# Mutations in a minibinder against LolB

The target was the outer-membrane lipoprotein LolB from a Betaproteobacteria bacterium.

Target sequence: MMRRMKQAWMRVALAVSLLTTGCVSPRVQEAGTLQGRLALKVAATAALPERQLSALFALGGNASQGFLELSTPLGLTLATAKWQPGRVELRTPQESMVLDDLNALAQRTLGEPMPLGAVFAWLRGRAWDQAPYEVTEGNAREPLTFEQLGWKVDLRRFAQGVLTAQRPGEPAVTLQARWDRHP

Starting binder: SDKDEAAIIGLLFLLLLAPFVKDPKEKEKLKDEAYFFLKYLRKNGYEIIFNGKELTDKAFDEYWKKN

A model of the two together, with the target as the first chain:
């Protein structure tokens, strides 16, 4: 019973997305490739010190046809996804990698759920339209700050290639992303 | 669609994390969530290629067993 509740928000996000598929408008479309870095900071707890994890990313295309590449800060490719109508290609490491940073990332993800679909919508400059959200500054067409899935998302510096998001609680979690719009 | 992209990215991360989860209870939770995304994508007409091979139920189970 408790194991379902720990993963419930990823399943809830997927379930909500399935229920609202027919109502989604593609009015907020992105083009080009975003290249940058993500930094995840997890506040110290009684059991664990503060942790900071970093990854490089390249996100291109749109929700119908696109790609995502994740790399270590030194540029070693960790994972790729490429999607198009009817086809998805996924690659992960299969052998012989130094994965200290990835082990830390895995522990952070397991202990602190990340709304991965929503994060990449936020990186495209918008609230994720498959889950409820509340605009706290700005308006629905141009949200500046909003709350979604338990995160406080700040798009006020999005034009400068900066995203900040915070999940309050214990541990508190901060996501920071900085990117360039085109290589 | 945005739902498809979220499922694709979610599946990628869960497959990426699988080798690093040692607790059997947590590994089972990740596997269940990854399979949910896989079924969603298949239902919506996607062929899923993972590390060069079609991600069938057999291939999916073998991956989680070995990792």
């Amino acid at each position: 019973m408790m194991r379902r509740m720990k993963q419930a928000w990823m399943r809830v996000a997927l379930a909500v997305s399935l229920l609202t598929t027919g109502c989604v408008s593609p009015r907020v479309q992105e083009a080009g490739t975003l290249q940058g870095r993500l930094a995840l900071k997890v506040a110290a707890t009684a059991a664990l010190p503060e942790r900071q994890l970093s990854a490089l990313f390249a996100l291109g295309g749109n929700a119908s046809q696109g790609f995502l590449e994740l790399s270590t800060p030194l540029g070693l490719t960790l994972a790729t996804a490429k999607w198009q109508p009817g086809r998805v290609e996924l690659r992960t490491p299969q052998e012989s990698m130094v994965l200290d940073d990835l082990n830390a990332l895995a522990q952070r993800t397991l202990g602190e759920p990340m709304p991965l679909g929503a994060v990449f919508a936020w990186l495209r400059g918008r609230a994720w339209d498959q889950a409820p959200y509340e605009v706290t500054e700005g308006n629905a067409r141009e949200p500046l700050t909003f709350e979604q899935l338990g995160w406080k998302v700040d798009l006020r510096r999005f034009a400068q290639g900066v995203l900040t998001a915070q999940r309050p609680g214990e541990p508190a979690v901060t996501l920071q992303a900085r990117w360039d719009r085109h290589p | 669609s945005d739902k498809d992209e979220a499922a694709i990215i979610g599946l990628l991360f869960l497959l990426l994390l699988a080798p690093f989860v040692k607790d059997p209870k947590e590994k089972e939770k990740l596997k269940d969530e990854a399979y949910f995304f896989l079924k969603y994508l298949r239902k919506n007409g996607y062929e899923i290629i993972f590390n060069g091979k079609e991600l069938t139920d057999k291939a999916f189970d073998e991956y989680w067993k070995k990792n």

All structures and binding effects described here were computed, and none was measured.

## The first and second helices

When K3->A was introduced into the starting binder, the predicted complex was about as tight as before. Lysine and alanine both lay against target Q130, suggesting that this site near the start of helix 1 did not need a long, charged side chain. The starting design remained the running best.

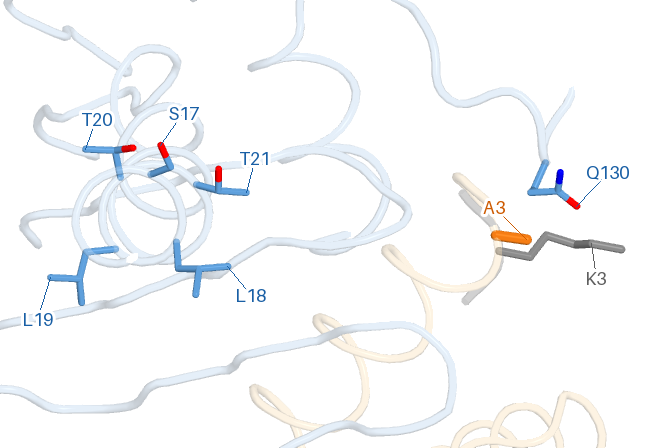
K3->A beside target Q130, with the old side chain in gray, the new one in orange and target residues in blue. These views use one predicted model apiece and draw its polar contacts as dashes; only those that persist from model to model count as bonds in the text.

The D2->P + E33->W variant was predicted to bind much like the running best and was not kept. In helix 1, proline touched target A63, whereas D2 had formed a salt bridge with target R126 while sitting near the like-charged D129. In helix 2, tryptophan found no lasting contact to replace the salt bridge from E33 to target R11. The pose also shifted, making the individual effects hard to judge.

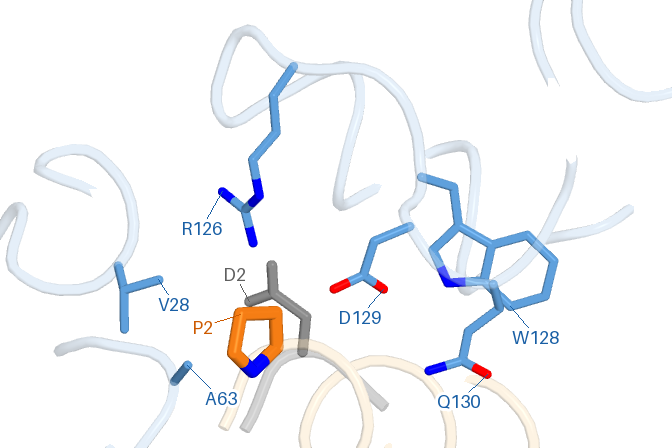
D2->P with target A63, R126 and D129.

Changing I9->F left the binder's modelled hold neither tighter nor looser. The ring kept this helix 1 position's contacts with target L68 and F120 and added W83. Binder L17 and L30 lost contacts elsewhere, which may have offset any gain, and the mutation was set aside.

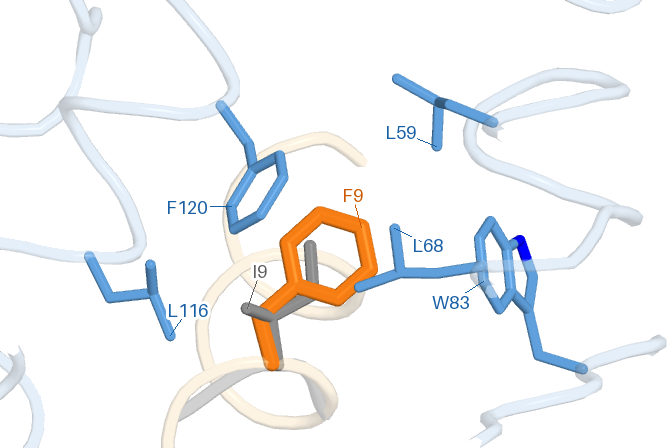
I9->F among target L68, W83 and F120.

Predicted binding with F20->M held steady. Late in helix 1, phenylalanine had rested on target L99, L102 and N103. Methionine lay against N103 and A106, with a backbone hydrogen bond to N103. A flexible nonpolar chain seemed an adequate substitute, but it was not adopted.

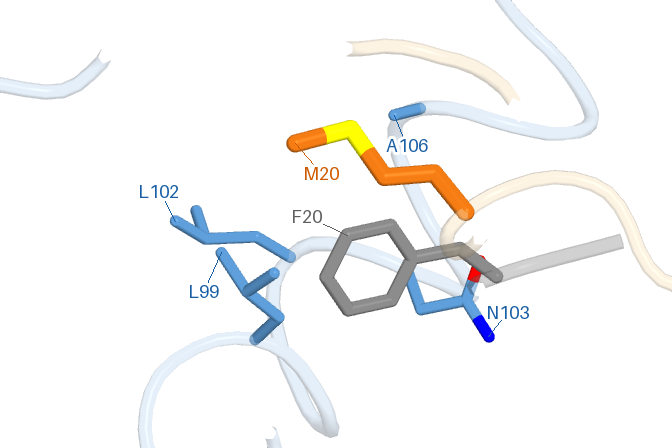
F20->M near target L99, L102, N103 and A106.

With E26->T, the computed complex was essentially no tighter or weaker. Neither residue at this helix 2 position stayed in contact with the target. Binder L16, L17 and V21 lost some packing without evident cost, and the running best stood.

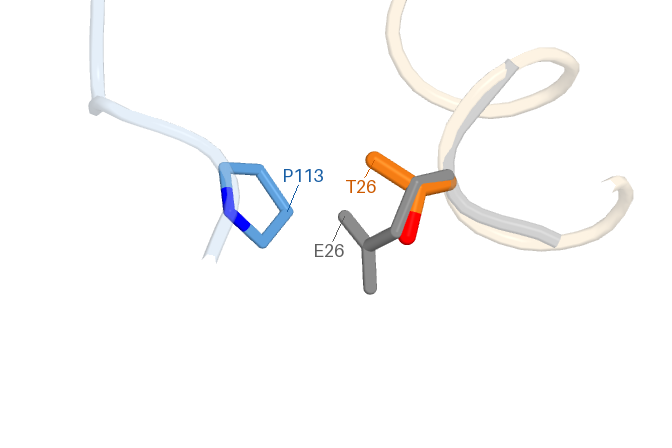
E26->T near target P113, with the old binder overlaid on the new pose.

The K3->A + I9->F pair proved inconsequential in the predictions and was dropped. Binder A3 no longer reached target Q130. F9 touched target V16, L68, L70 and L116, where isoleucine had met L68 and F120. The ring thus sat differently than it had when introduced alone, again without a net benefit.

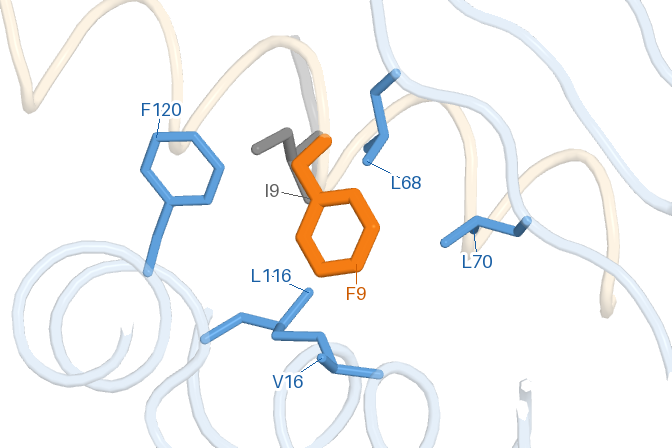
I9->F among target V16, L68, L70 and L116.

The change E33->R + F37->N tightened the predicted hold and became the running best. Binder residue 33 exchanged its salt bridge with target R11 for packing against P113, while residue 37, also in helix 2, had no stable target contact before or after. Arginine may have suited a position beside the acidic target E112, and asparagine may have relieved an exposed hydrophobic spot. Neither mutation was tested alone, so the credit belonged to the pair.

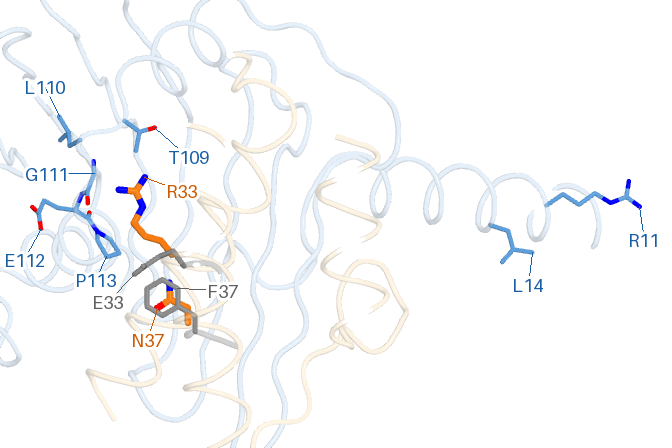
E33->R + F37->N with target R11, E112 and P113.

## The loop after the strand, and helix 1

On this new background, predicted binding with N51->R was about the same. In the loop following the binder's strand, arginine preserved asparagine's hydrogen bonds to target L90 and T92 and its packing on Q94. It added a hydrogen bond to the P93 backbone, but this brought no clear advantage, and N51 stayed.

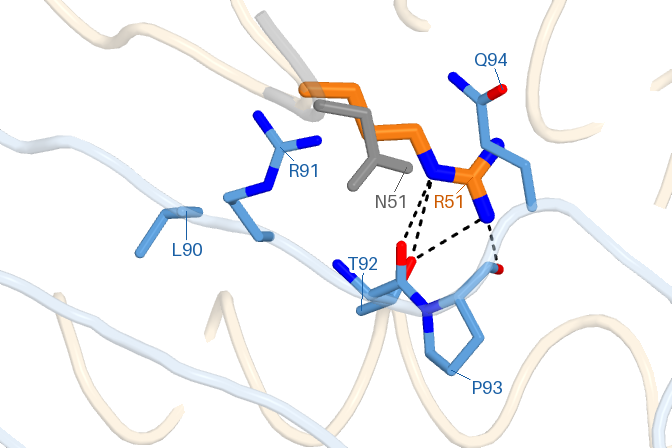
N51->R alongside target L90, T92, P93 and Q94.

When K3->R was introduced, the modelled complex was no different in strength. Arginine leaned on target Q130 as lysine had. Together with the alanine trials, this pointed to a tolerant position, and lysine was retained.

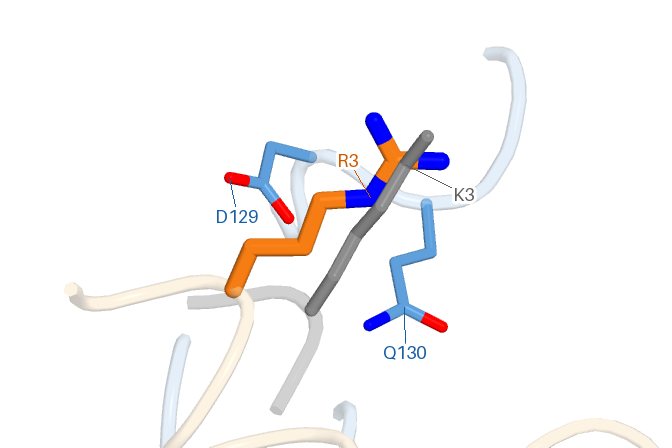
K3->R beside target D129 and Q130.

Tested on the E33->R + F37->N background, I9->F was predicted to be beneficial and was carried forward. Isoleucine had touched target L68 and F120, whereas the ring also reached L59, W83, G117 and A121. Binder F13 gained packing against target L68 and F120 too. The larger side chain appeared to fill this hydrophobic pocket more completely. Because the same mutation had twice been neutral, its value probably depended on how the rest of the binder seated helix 1.

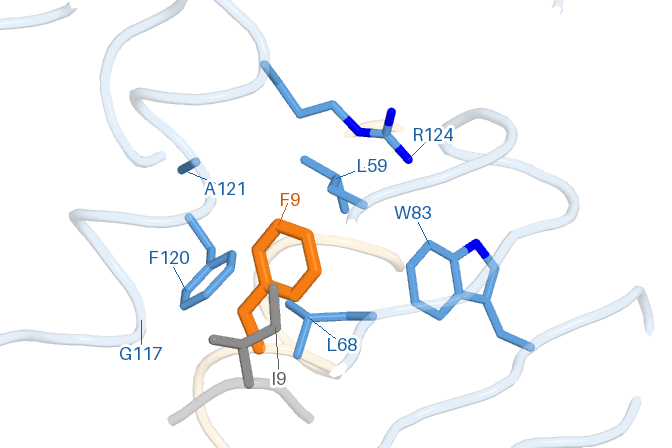
I9->F surrounded by target L59, L68, W83, G117, F120 and A121.

The change F13->L + F20->L made the computed hold far looser and was rejected. Binder L13 kept target L116 but lost L68 and F120, and neighboring F9 lost G117. Binder F20, which in this comparison had lain against target S96 and D100, gave way to a leucine touching L99, L102, N103 and A106. Since methionine had been tolerated at position 20, an underfilled pocket at position 13 was the likelier cause, although the mutations were not separated.

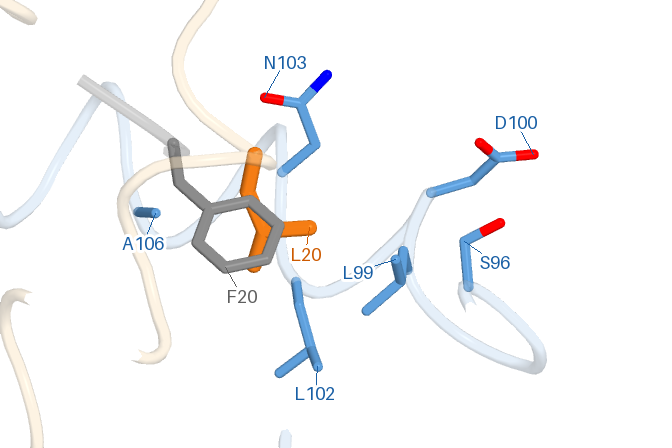
F20->L near target S96, L99, D100, L102, N103 and A106.

Predicted binding with L17->Q improved, giving a new running best. The helix 1 leucine had only grazed target N103, P113 and M114, whereas glutamine formed a hydrogen bond to the M114 backbone. Binder A6 also gained a backbone hydrogen bond to target W128. An amide able to pair with an accessible backbone group plausibly offered more than a loosely packed hydrophobic side chain.

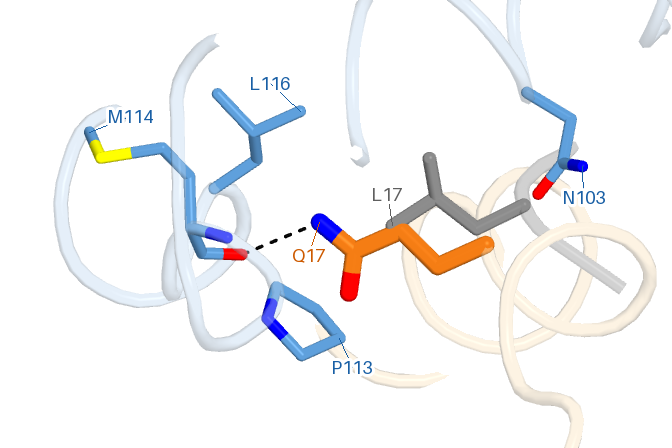
L17->Q with target N103, P113 and M114.

## The strand and surrounding positions

When D61->K was introduced, the predicted complex was about equally tight. Neither side chain engaged the target from this site in helix 3, which probably explained why reversing the charge mattered so little. The mutation was not kept.

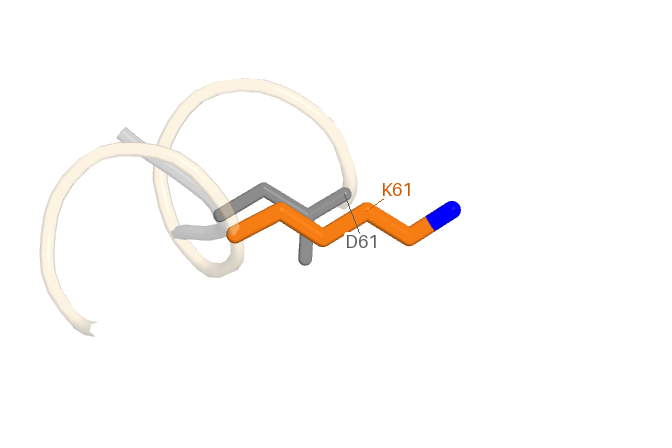
D61->K, with no target residue close enough to be shown.

The T56->D + W64->F variant was computed to be neutral and was likewise left behind. Binder position 56, in a loop, and position 64, in helix 3, lacked steady target contacts in both versions. Binder I48 gained packing against target V88 with no apparent effect.

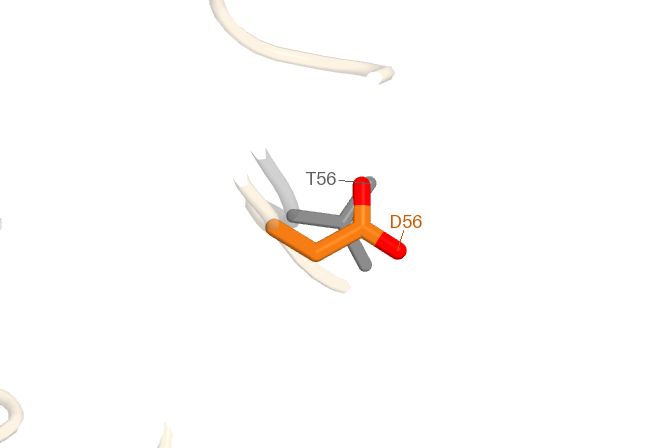
T56->D, with no target residue within drawing range.

Changing I48->R greatly loosened the predicted hold, and the variant could not be placed on the target with confidence. Isoleucine, in the binder's strand, had made only light contact with target V88 and L90. A long, charged side chain may have disturbed the binder's own packing or the strand's fit against this nonpolar surface, but without a reliable structure the cause remained uncertain. I48 was retained.

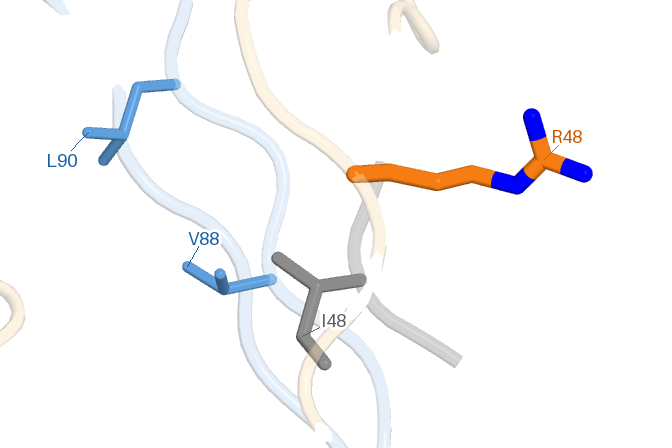
I48->R next to target V88 and L90.

Modelled binding with Q17->I + F50->L worsened sharply, and the pair was discarded. Binder I17 touched target A106 but could not reproduce glutamine's hydrogen bond to the M114 backbone. In the strand, L50 kept target L90 but lost the contact that F50 had made with T92. Binder A6 lost its hydrogen bond to target W128, and F9 lost G117 and A121. The result fitted the earlier preference for glutamine over leucine at position 17, though either mutation could have contributed.

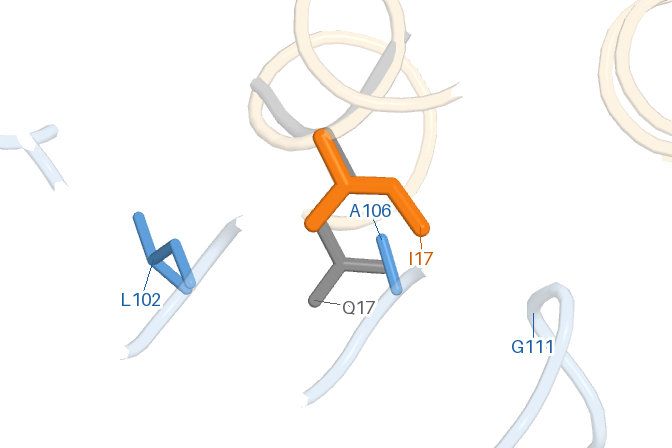
Q17->I near target L102, A106 and G111, with the old binder superimposed on the new pose.

With E28->K, the computed complex was neither clearly tighter nor weaker. This helix 2 position made no lasting target contact with either charge, and the running best was unchanged.

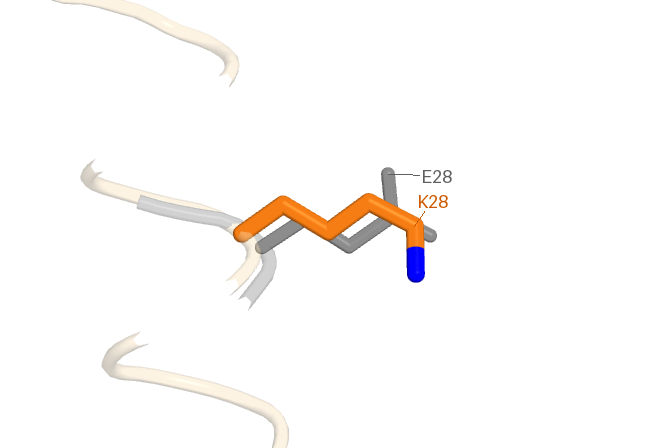
E28->K, with no target residue near enough to appear.

## The whole interface

The best design overall carried I9->F + L17->Q + E33->R + F37->N. It was predicted to bind far better than the starting design, with a confidently modelled interface.

Final binder: SDKDEAAIFGLLFLLLQAPFVKDPKEKEKLKDRAYFNLKYLRKNGYEIIFNGKELTDKAFDEYWKKN

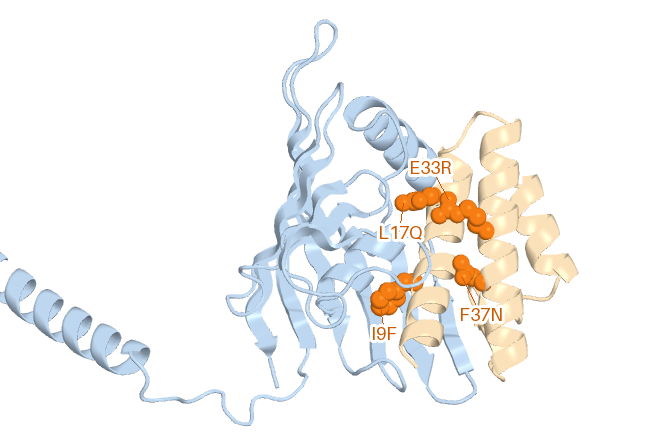
The final complex, with the target in pale blue, the binder in pale orange and side chains that differ from the start as orange spheres.

The predictions favored a helix presenting large hydrophobic side chains to the target surface around L68, W83, L116 and F120. Binder F9 and F13 formed the center of this contact, with I8, L11 and L12 covering the adjoining target strands. Position 20 accepted phenylalanine or methionine near target N103. Polar groups suited the margins: binder Q17 bonded to the target M114 backbone, while D2 and E5 formed salt bridges in the region of target R124 and R126.

The other anchor was the binder segment from E47 to N51, which paired through its backbone with target G86, V88 and L90. Binder E47 added a salt bridge to target R87, and the predictions supported keeping nonpolar I48 and aromatic F50. In helix 2 they favored R33 and N37 as a pair, although only N37 made a steady contact in the final model, a hydrogen bond to target Q130.

The predictions argued against arginine at binder position 48, against shrinking F13 and F20 together to leucine, and against combining the loss of the Q17 amide with a smaller residue at position 50. The substitutions tried at binder positions 3, 26, 28, 51, 56, 61 and 64 offered little predicted gain.